The starting design is an antibody Fv modelled against a CENP-V/GFA domain-containing protein, where it sits across a surface of strands, helical segments and loops.

Target sequence: MIKGQCLCGAIQYEYLGEIEQSILCYCQHCKLAQGSVAGWNSPLDQSKFRIVQGIKYLKEYFHTEHKARVFCMECASPIYSYRKDLAGVIRLRLGTVTEGSIPAPTEEFFTEQKPDFLDIKK

Starting design: VH: QVQLVQSGAEVKKPGSSVKVSCKASGYTFSRQFIHWVRQAPGQGLEWMGEILPIFGKTDYNQRFKGRVTITADESTSTAYMELSSLRSEDTAVYYCARGGGSPYPGLDIWGQGTLVTVSS VL: DIVMTQTPLSLSVTPGQPASISCRSSQSIKSILSQTFLHWYLQKPGQSPQLLIYEVSNRASGVPDRFSGSGSGTDFTLKISRVEAEDVGVYYCMQMFSPPYTFGQGTKLEIK

Computed backbone of the complex, before any changes:
């Protein structure tokens, strides 16, 4: 079982499955939306994902007609995204996970936009 | 052994205030909402407000605007509800309840209730 | 505010017979994740309310399987397949989707 929350803790969620994919996306939209060098997400079966506390704090932002980014309206923590034209799937922001196992990144997208400093060697 | 234990019954005069305590045990107090719900004699249940103890985040039913204050003390695992400017229609049993979390959403653990009687 | 309307407000049942209680919300209480924040409570005489059913159809721990919940949209139902003496009390539906959170008026169940 996977558990997580927003920064302020008002939103808490559970996922009744395992994280099977660990994705880094370096596209500009992911960077802008999350204020970070990459988006770090996993596609999850929506039927196993549930909000166990704080549903009233979830707010949606539709970047396009079909894609919503969902975040905590109190503390701005991004929680997940989904597409209206792809039923049954949400993309969880893995940085919000507090309990459960997350595999090392299994896929990278838009690697031509990856910052050089992320390959720092010892 | 999750438990919410409330302070005892109180008799108050109109215009005064009452402060009811709700002591939690058996779970991580700071990470789950505490709600306050009241029930006038022979009546239904009315939600008054909530607090998330770790950040002191509150939300109130606007029907009680300005008269209700909900607080929490993490060091004693105790929530408080204070109702000011009491009127006779505030005579009720006041409950605290834990707001969901694992394993159940909803109000899964309730205090025993505190009767507050407002009479002249 | 979301109004929760229960019918009937009072119910008298012969032991062993089924009972059914309806709850209607004035608007949708379903999230984009398809979670529906409709809960049922029983308040036995002289006791605090206790959670029976959460999210429409899920029984809380220790609740007998003769209790079941169903519904969709704005119409929800609590059923007791065979009423027992211990089931006496007032049943409340509650929405926890949008503040202020609201309860139905209650349905008093009695044994005749």

Binder residues carry the prefix VH or VL and are numbered sequentially along each chain, not by an antibody scheme. In CDR-L1, VL L33 rests against target Q46, F49, I51 and Y80, while VL S31 and VL F37 join VL F97 of CDR-L3 around target I55. CDR-H2 covers the target loop containing C8 and A10, and CDR-H3 lies by the strand bearing target V52. Salt bridges reach target R50, K56 and E74.

All structures and binding effects described here come from computation, not experiment. Each candidate is compared with the parent sequence, the best design up to that point.

## VH S102G

The change VH S102G, in CDR-H3, is predicted to be harmful. The serine forms a hydrogen bond with target E14, whereas the glycine candidate cannot be placed reliably on the target. Losing the hydroxyl, loosening the loop, or both could account for this. The serine stays.

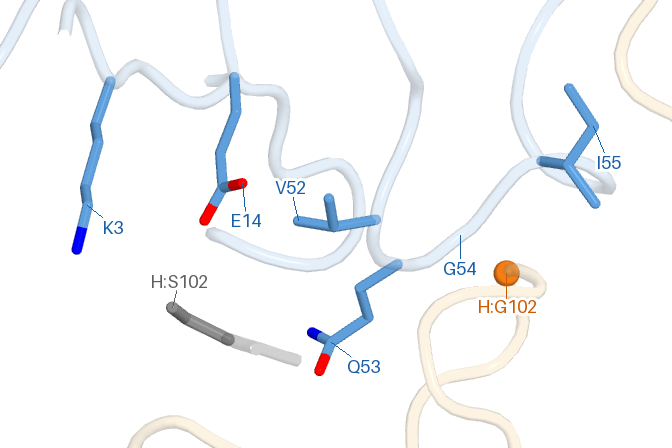
VH S102G is laid onto the earlier pose near target E14, V52 and Q53, with the old side chain in gray, the new in orange and target residues in blue. Dashes in these pictures mark polar contacts in a single prediction; the description keeps to bonds found in a majority of the models.

## VH K57I

In CDR-H2, VH K57I is expected to help. The lysine lies against target Y57 and E74 and forms a salt bridge with the latter. Isoleucine gives up that charge pair but keeps both neighbours and adds target C8, while VH D59 gains packing against target K56. A compact nonpolar side chain apparently suits this patch better than a flexible charged one. This candidate becomes the parent sequence.

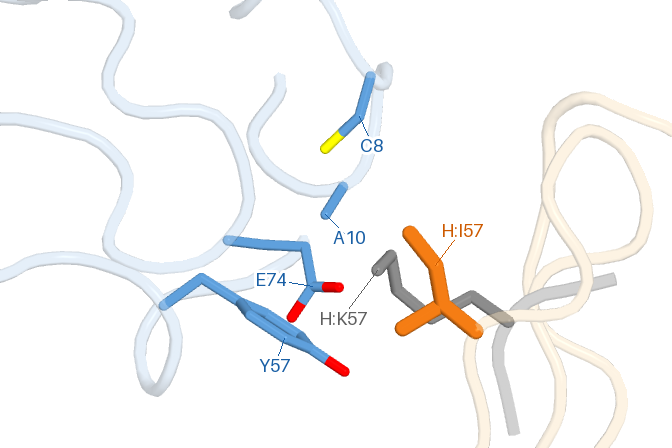
VH K57I is shown with target C8, A10, Y57 and E74.

## VH R31S

VH R31S, in CDR-H1, is predicted to be harmless but no improvement. Both residues hydrogen-bond to target Q12 and Q53 through the backbone, which probably explains why the side chain can be shortened. Hydrogen bonds also appear from VH E50 to target Y57 and from VH S102 to target E14, without a net benefit. The arginine is retained.

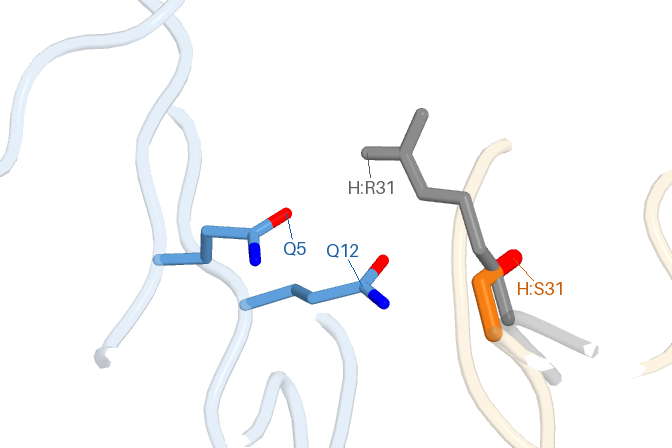
VH R31S appears beside target Q5 and Q12.

## VL P99Y

The CDR-L3 change VL P99Y is expected to hurt badly and is not kept. Proline rests against target K56, but with tyrosine the model finds no dependable binding arrangement. The large ring may not fit beside a lysine already engaged by VH E50 and VH D59.

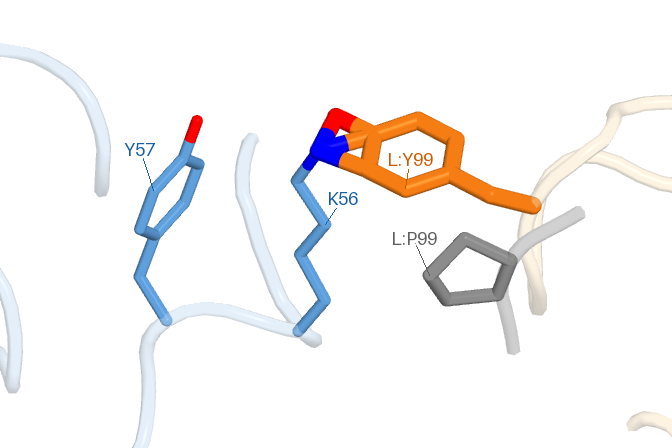
VL P99Y is drawn with target K56 and Y57.

## VH F33R/VL S31N

Together, VH F33R/VL S31N are predicted to be very harmful. In the parent sequence, VH F33 of CDR-H1 contacts target A10, Q53 and Y57, and VL S31 of CDR-L1 contacts target I55. The candidate's position on the target is uncertain. Putting a charge in place of a well-surrounded aromatic ring is a plausible cause, but the asparagine could also contribute, since neither change is tested alone. Both are dropped.

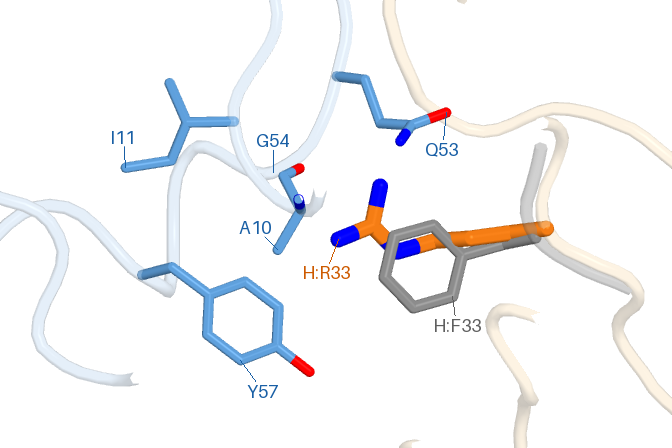
VH F33R is superimposed on the earlier pose, among target A10, Q53 and Y57.

## VH L52M

A large penalty is expected from VH L52M, in CDR-H2. Leucine sits against target A10, and the methionine candidate yields no trustworthy pose. Both side chains are hydrophobic, so the difference may lie in shape, with branched leucine fitting the target loop better than the longer, more flexible methionine. The one leucine contact does not explain the size of the effect. Leucine remains.

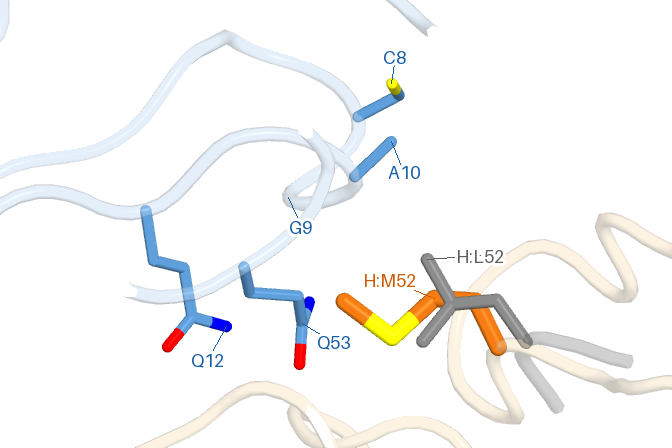
VH L52M faces target C8, G9 and A10.

## VH G100L

VH G100L, in CDR-H3, is predicted to be strongly harmful and is set aside. The glycine makes a main-chain hydrogen bond to the backbone of target Q53, while the leucine complex is too uncertain to interpret. Such a close approach may leave no room for a bulky side chain, or may need a backbone conformation that favors glycine.

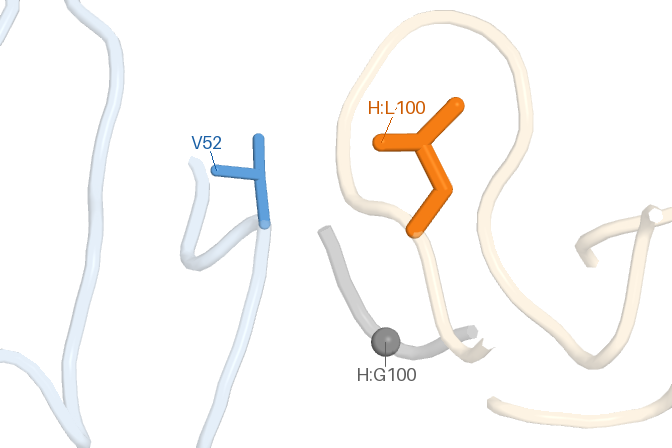
VH G100L is shown next to target V52.

## VL P99S

The candidate carrying VL P99S is expected to help binding. Serine only grazes target K56, where proline made fuller contact, but the surroundings gain: VL Y101 now lies against that lysine, VL F97 regains its contact with target I55, and VH E50 hydrogen-bonds to target Y57. Taken with the tyrosine result, this suggests that a small residue here lets its neighbours settle onto the target. The change joins VH K57I in the parent sequence.

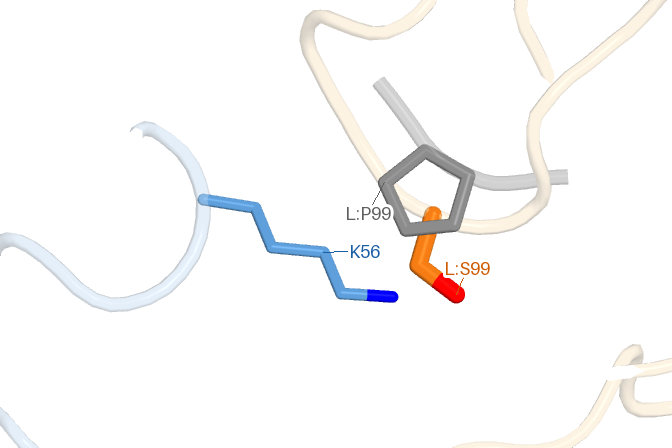
VL P99S appears alongside target K56.

## VH R31K/VH S102T

The pair VH R31K/VH S102T is predicted to be neutral. Lysine preserves the backbone hydrogen bonds from CDR-H1 to target Q12 and Q53. In CDR-H3, threonine only brushes target E14, as serine does in this parent sequence. The positive charge and the hydroxyl both survive, which fits the similar outcome. Neither change is adopted.

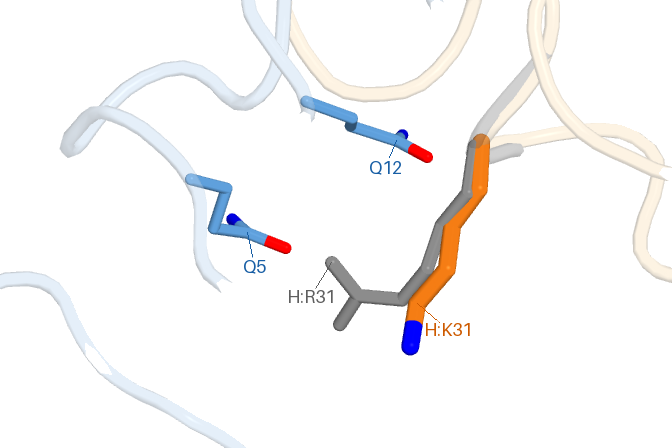
VH R31K is drawn with target Q5 and Q12.

## VL E55Q

VL E55Q, in CDR-L2, is expected to hurt. Glutamate forms a salt bridge with target R50, whereas glutamine loses it and makes only a marginal contact with target I51. Because the two side chains are nearly the same size, the missing negative charge is the likely cause. The parent sequence keeps glutamate.

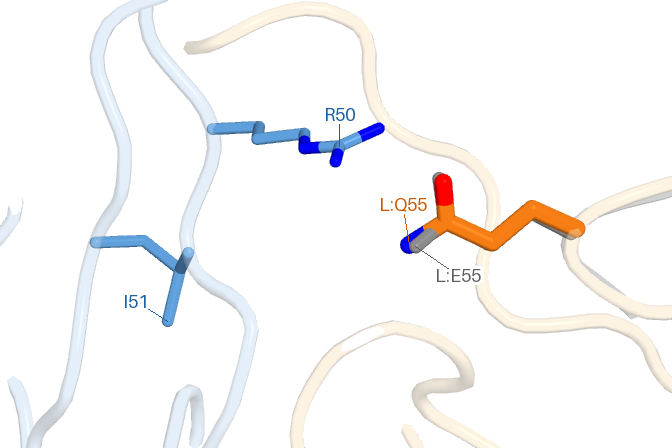
VL E55Q is shown near target R50 and I51.

## VH G99E

At the start of CDR-H3, VH G99E is predicted to make little difference. Glycine makes scant contact with target Q53, and glutamate only skims target Q53 and G54. The position seems to have room for a side chain, although a carboxylate finds no useful partner. The change is not carried forward.

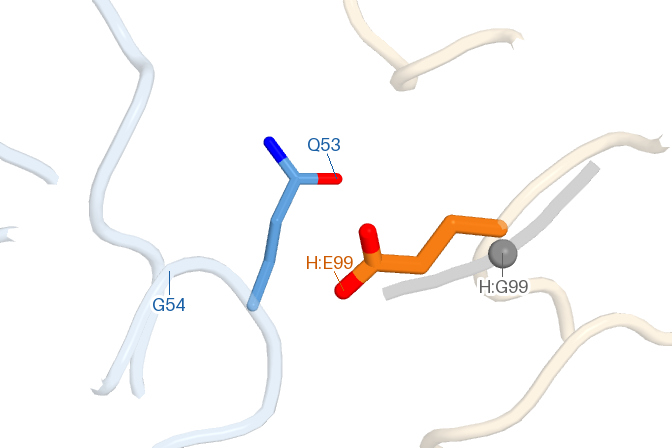
VH G99E lies beside target Q53 and G54.

## VH I54G/VH G99F

The combination VH I54G/VH G99F is predicted to be helpful. In CDR-H2, isoleucine only lightly meets target C8, and the glycine replacing it has no persistent contact. In CDR-H3, phenylalanine packs against target Q53, which glycine hardly reached. The VH R31 side chain also gains hydrogen bonds to target Q5 and Q12. A flat ring may cover the glutamine in a way that glutamate does not, but the benefit cannot be assigned to either change alone. Both enter the parent sequence.

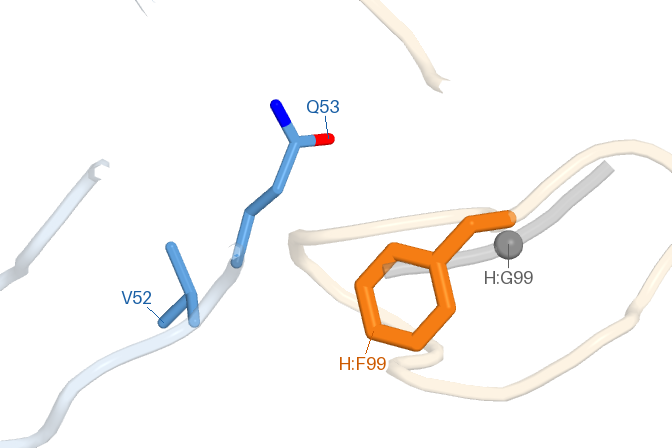
VH G99F is shown with target V52 and Q53.

## VH G101W

VH G101W, also in CDR-H3, is expected to hurt. Glycine is in slight contact with target V52, while tryptophan lies against target Q12. That added contact does not explain the loss, which may instead reflect the strain of fitting a bulky residue into this loop. The glycine stays.

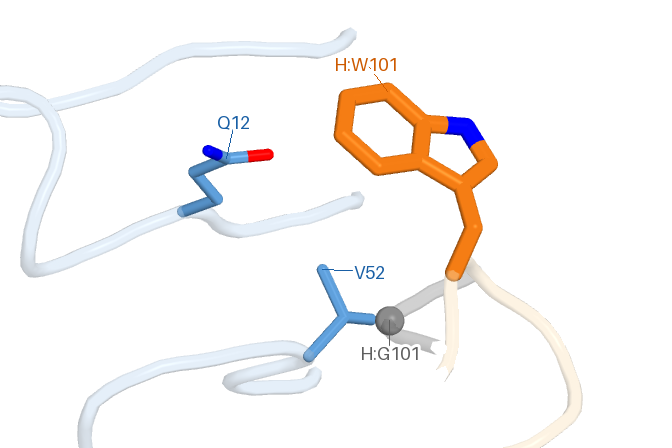
VH G101W is drawn with target Q12 and V52.

## VL Y54F

The framework change VL Y54F is predicted to be harmless, with no gain. Neither ring contacts the target consistently, so the tyrosine hydroxyl probably contributes little to the interface. The parent sequence is unchanged.

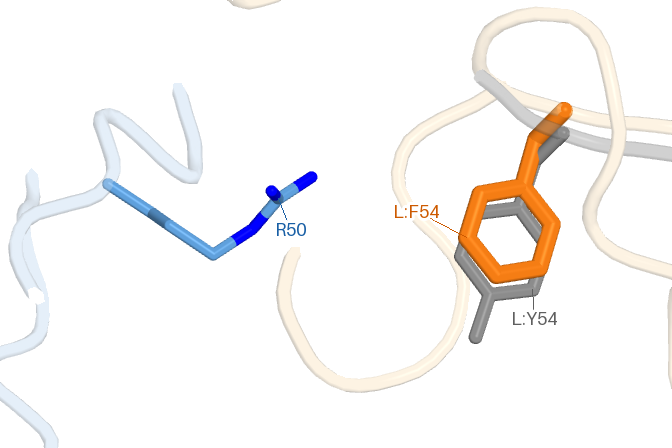
VL Y54F appears with target R50.

## The resulting design

The best design overall carries VH I54G/VH K57I/VH G99F/VL P99S and is predicted to bind far better than the starting design, through a confidently modelled interface.

Final design: VH: QVQLVQSGAEVKKPGSSVKVSCKASGYTFSRQFIHWVRQAPGQGLEWMGEILPGFGITDYNQRFKGRVTITADESTSTAYMELSSLRSEDTAVYYCARFGGSPYPGLDIWGQGTLVTVSS VL: DIVMTQTPLSLSVTPGQPASISCRSSQSIKSILSQTFLHWYLQKPGQSPQLLIYEVSNRASGVPDRFSGSGSGTDFTLKISRVEAEDVGVYYCMQMFSSPYTFGQGTKLEIK

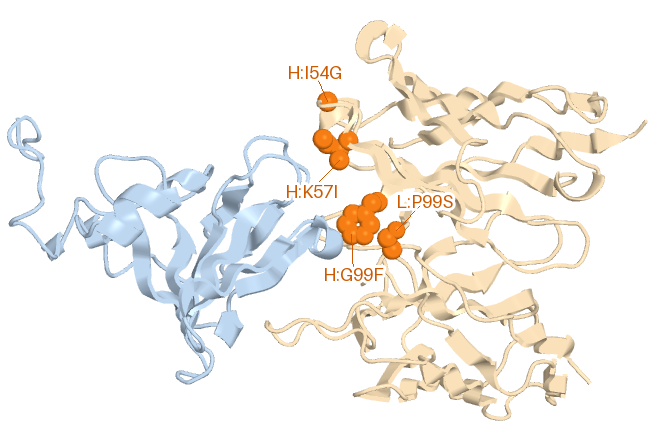
The whole final complex is shown with the target in pale blue, the binder in pale orange and the side chains that differ from the start as orange spheres.

Against this target, the predictions favor closely fitted nonpolar side chains combined with specific charge pairs. Branched VH L52 and VH I57, with aromatic VH F55, cover the target loop from C8 to A10, and the rings of VH F33 and VH F99 meet target Q53. Hydrophobic VL L33 lies against target F49, I51 and Y80, and VL F37 and VL F97 against target I55, although these three binder positions are never varied.

Acidic side chains are favored opposite the target's basic ones: VL E55 for target R50 and, judging from contacts alone, VH E50 and VH D59 for target K56. The models also prefer a small residue at VL 99, a small hydroxyl-bearing one at VH 102, and glycine at VH 100 and VH 101. They argue against bulk at those two glycines or at VL 99, methionine at VH 52, glycine at VH 102, loss of charge at VL 55, and the pair VH F33R/VL S31N.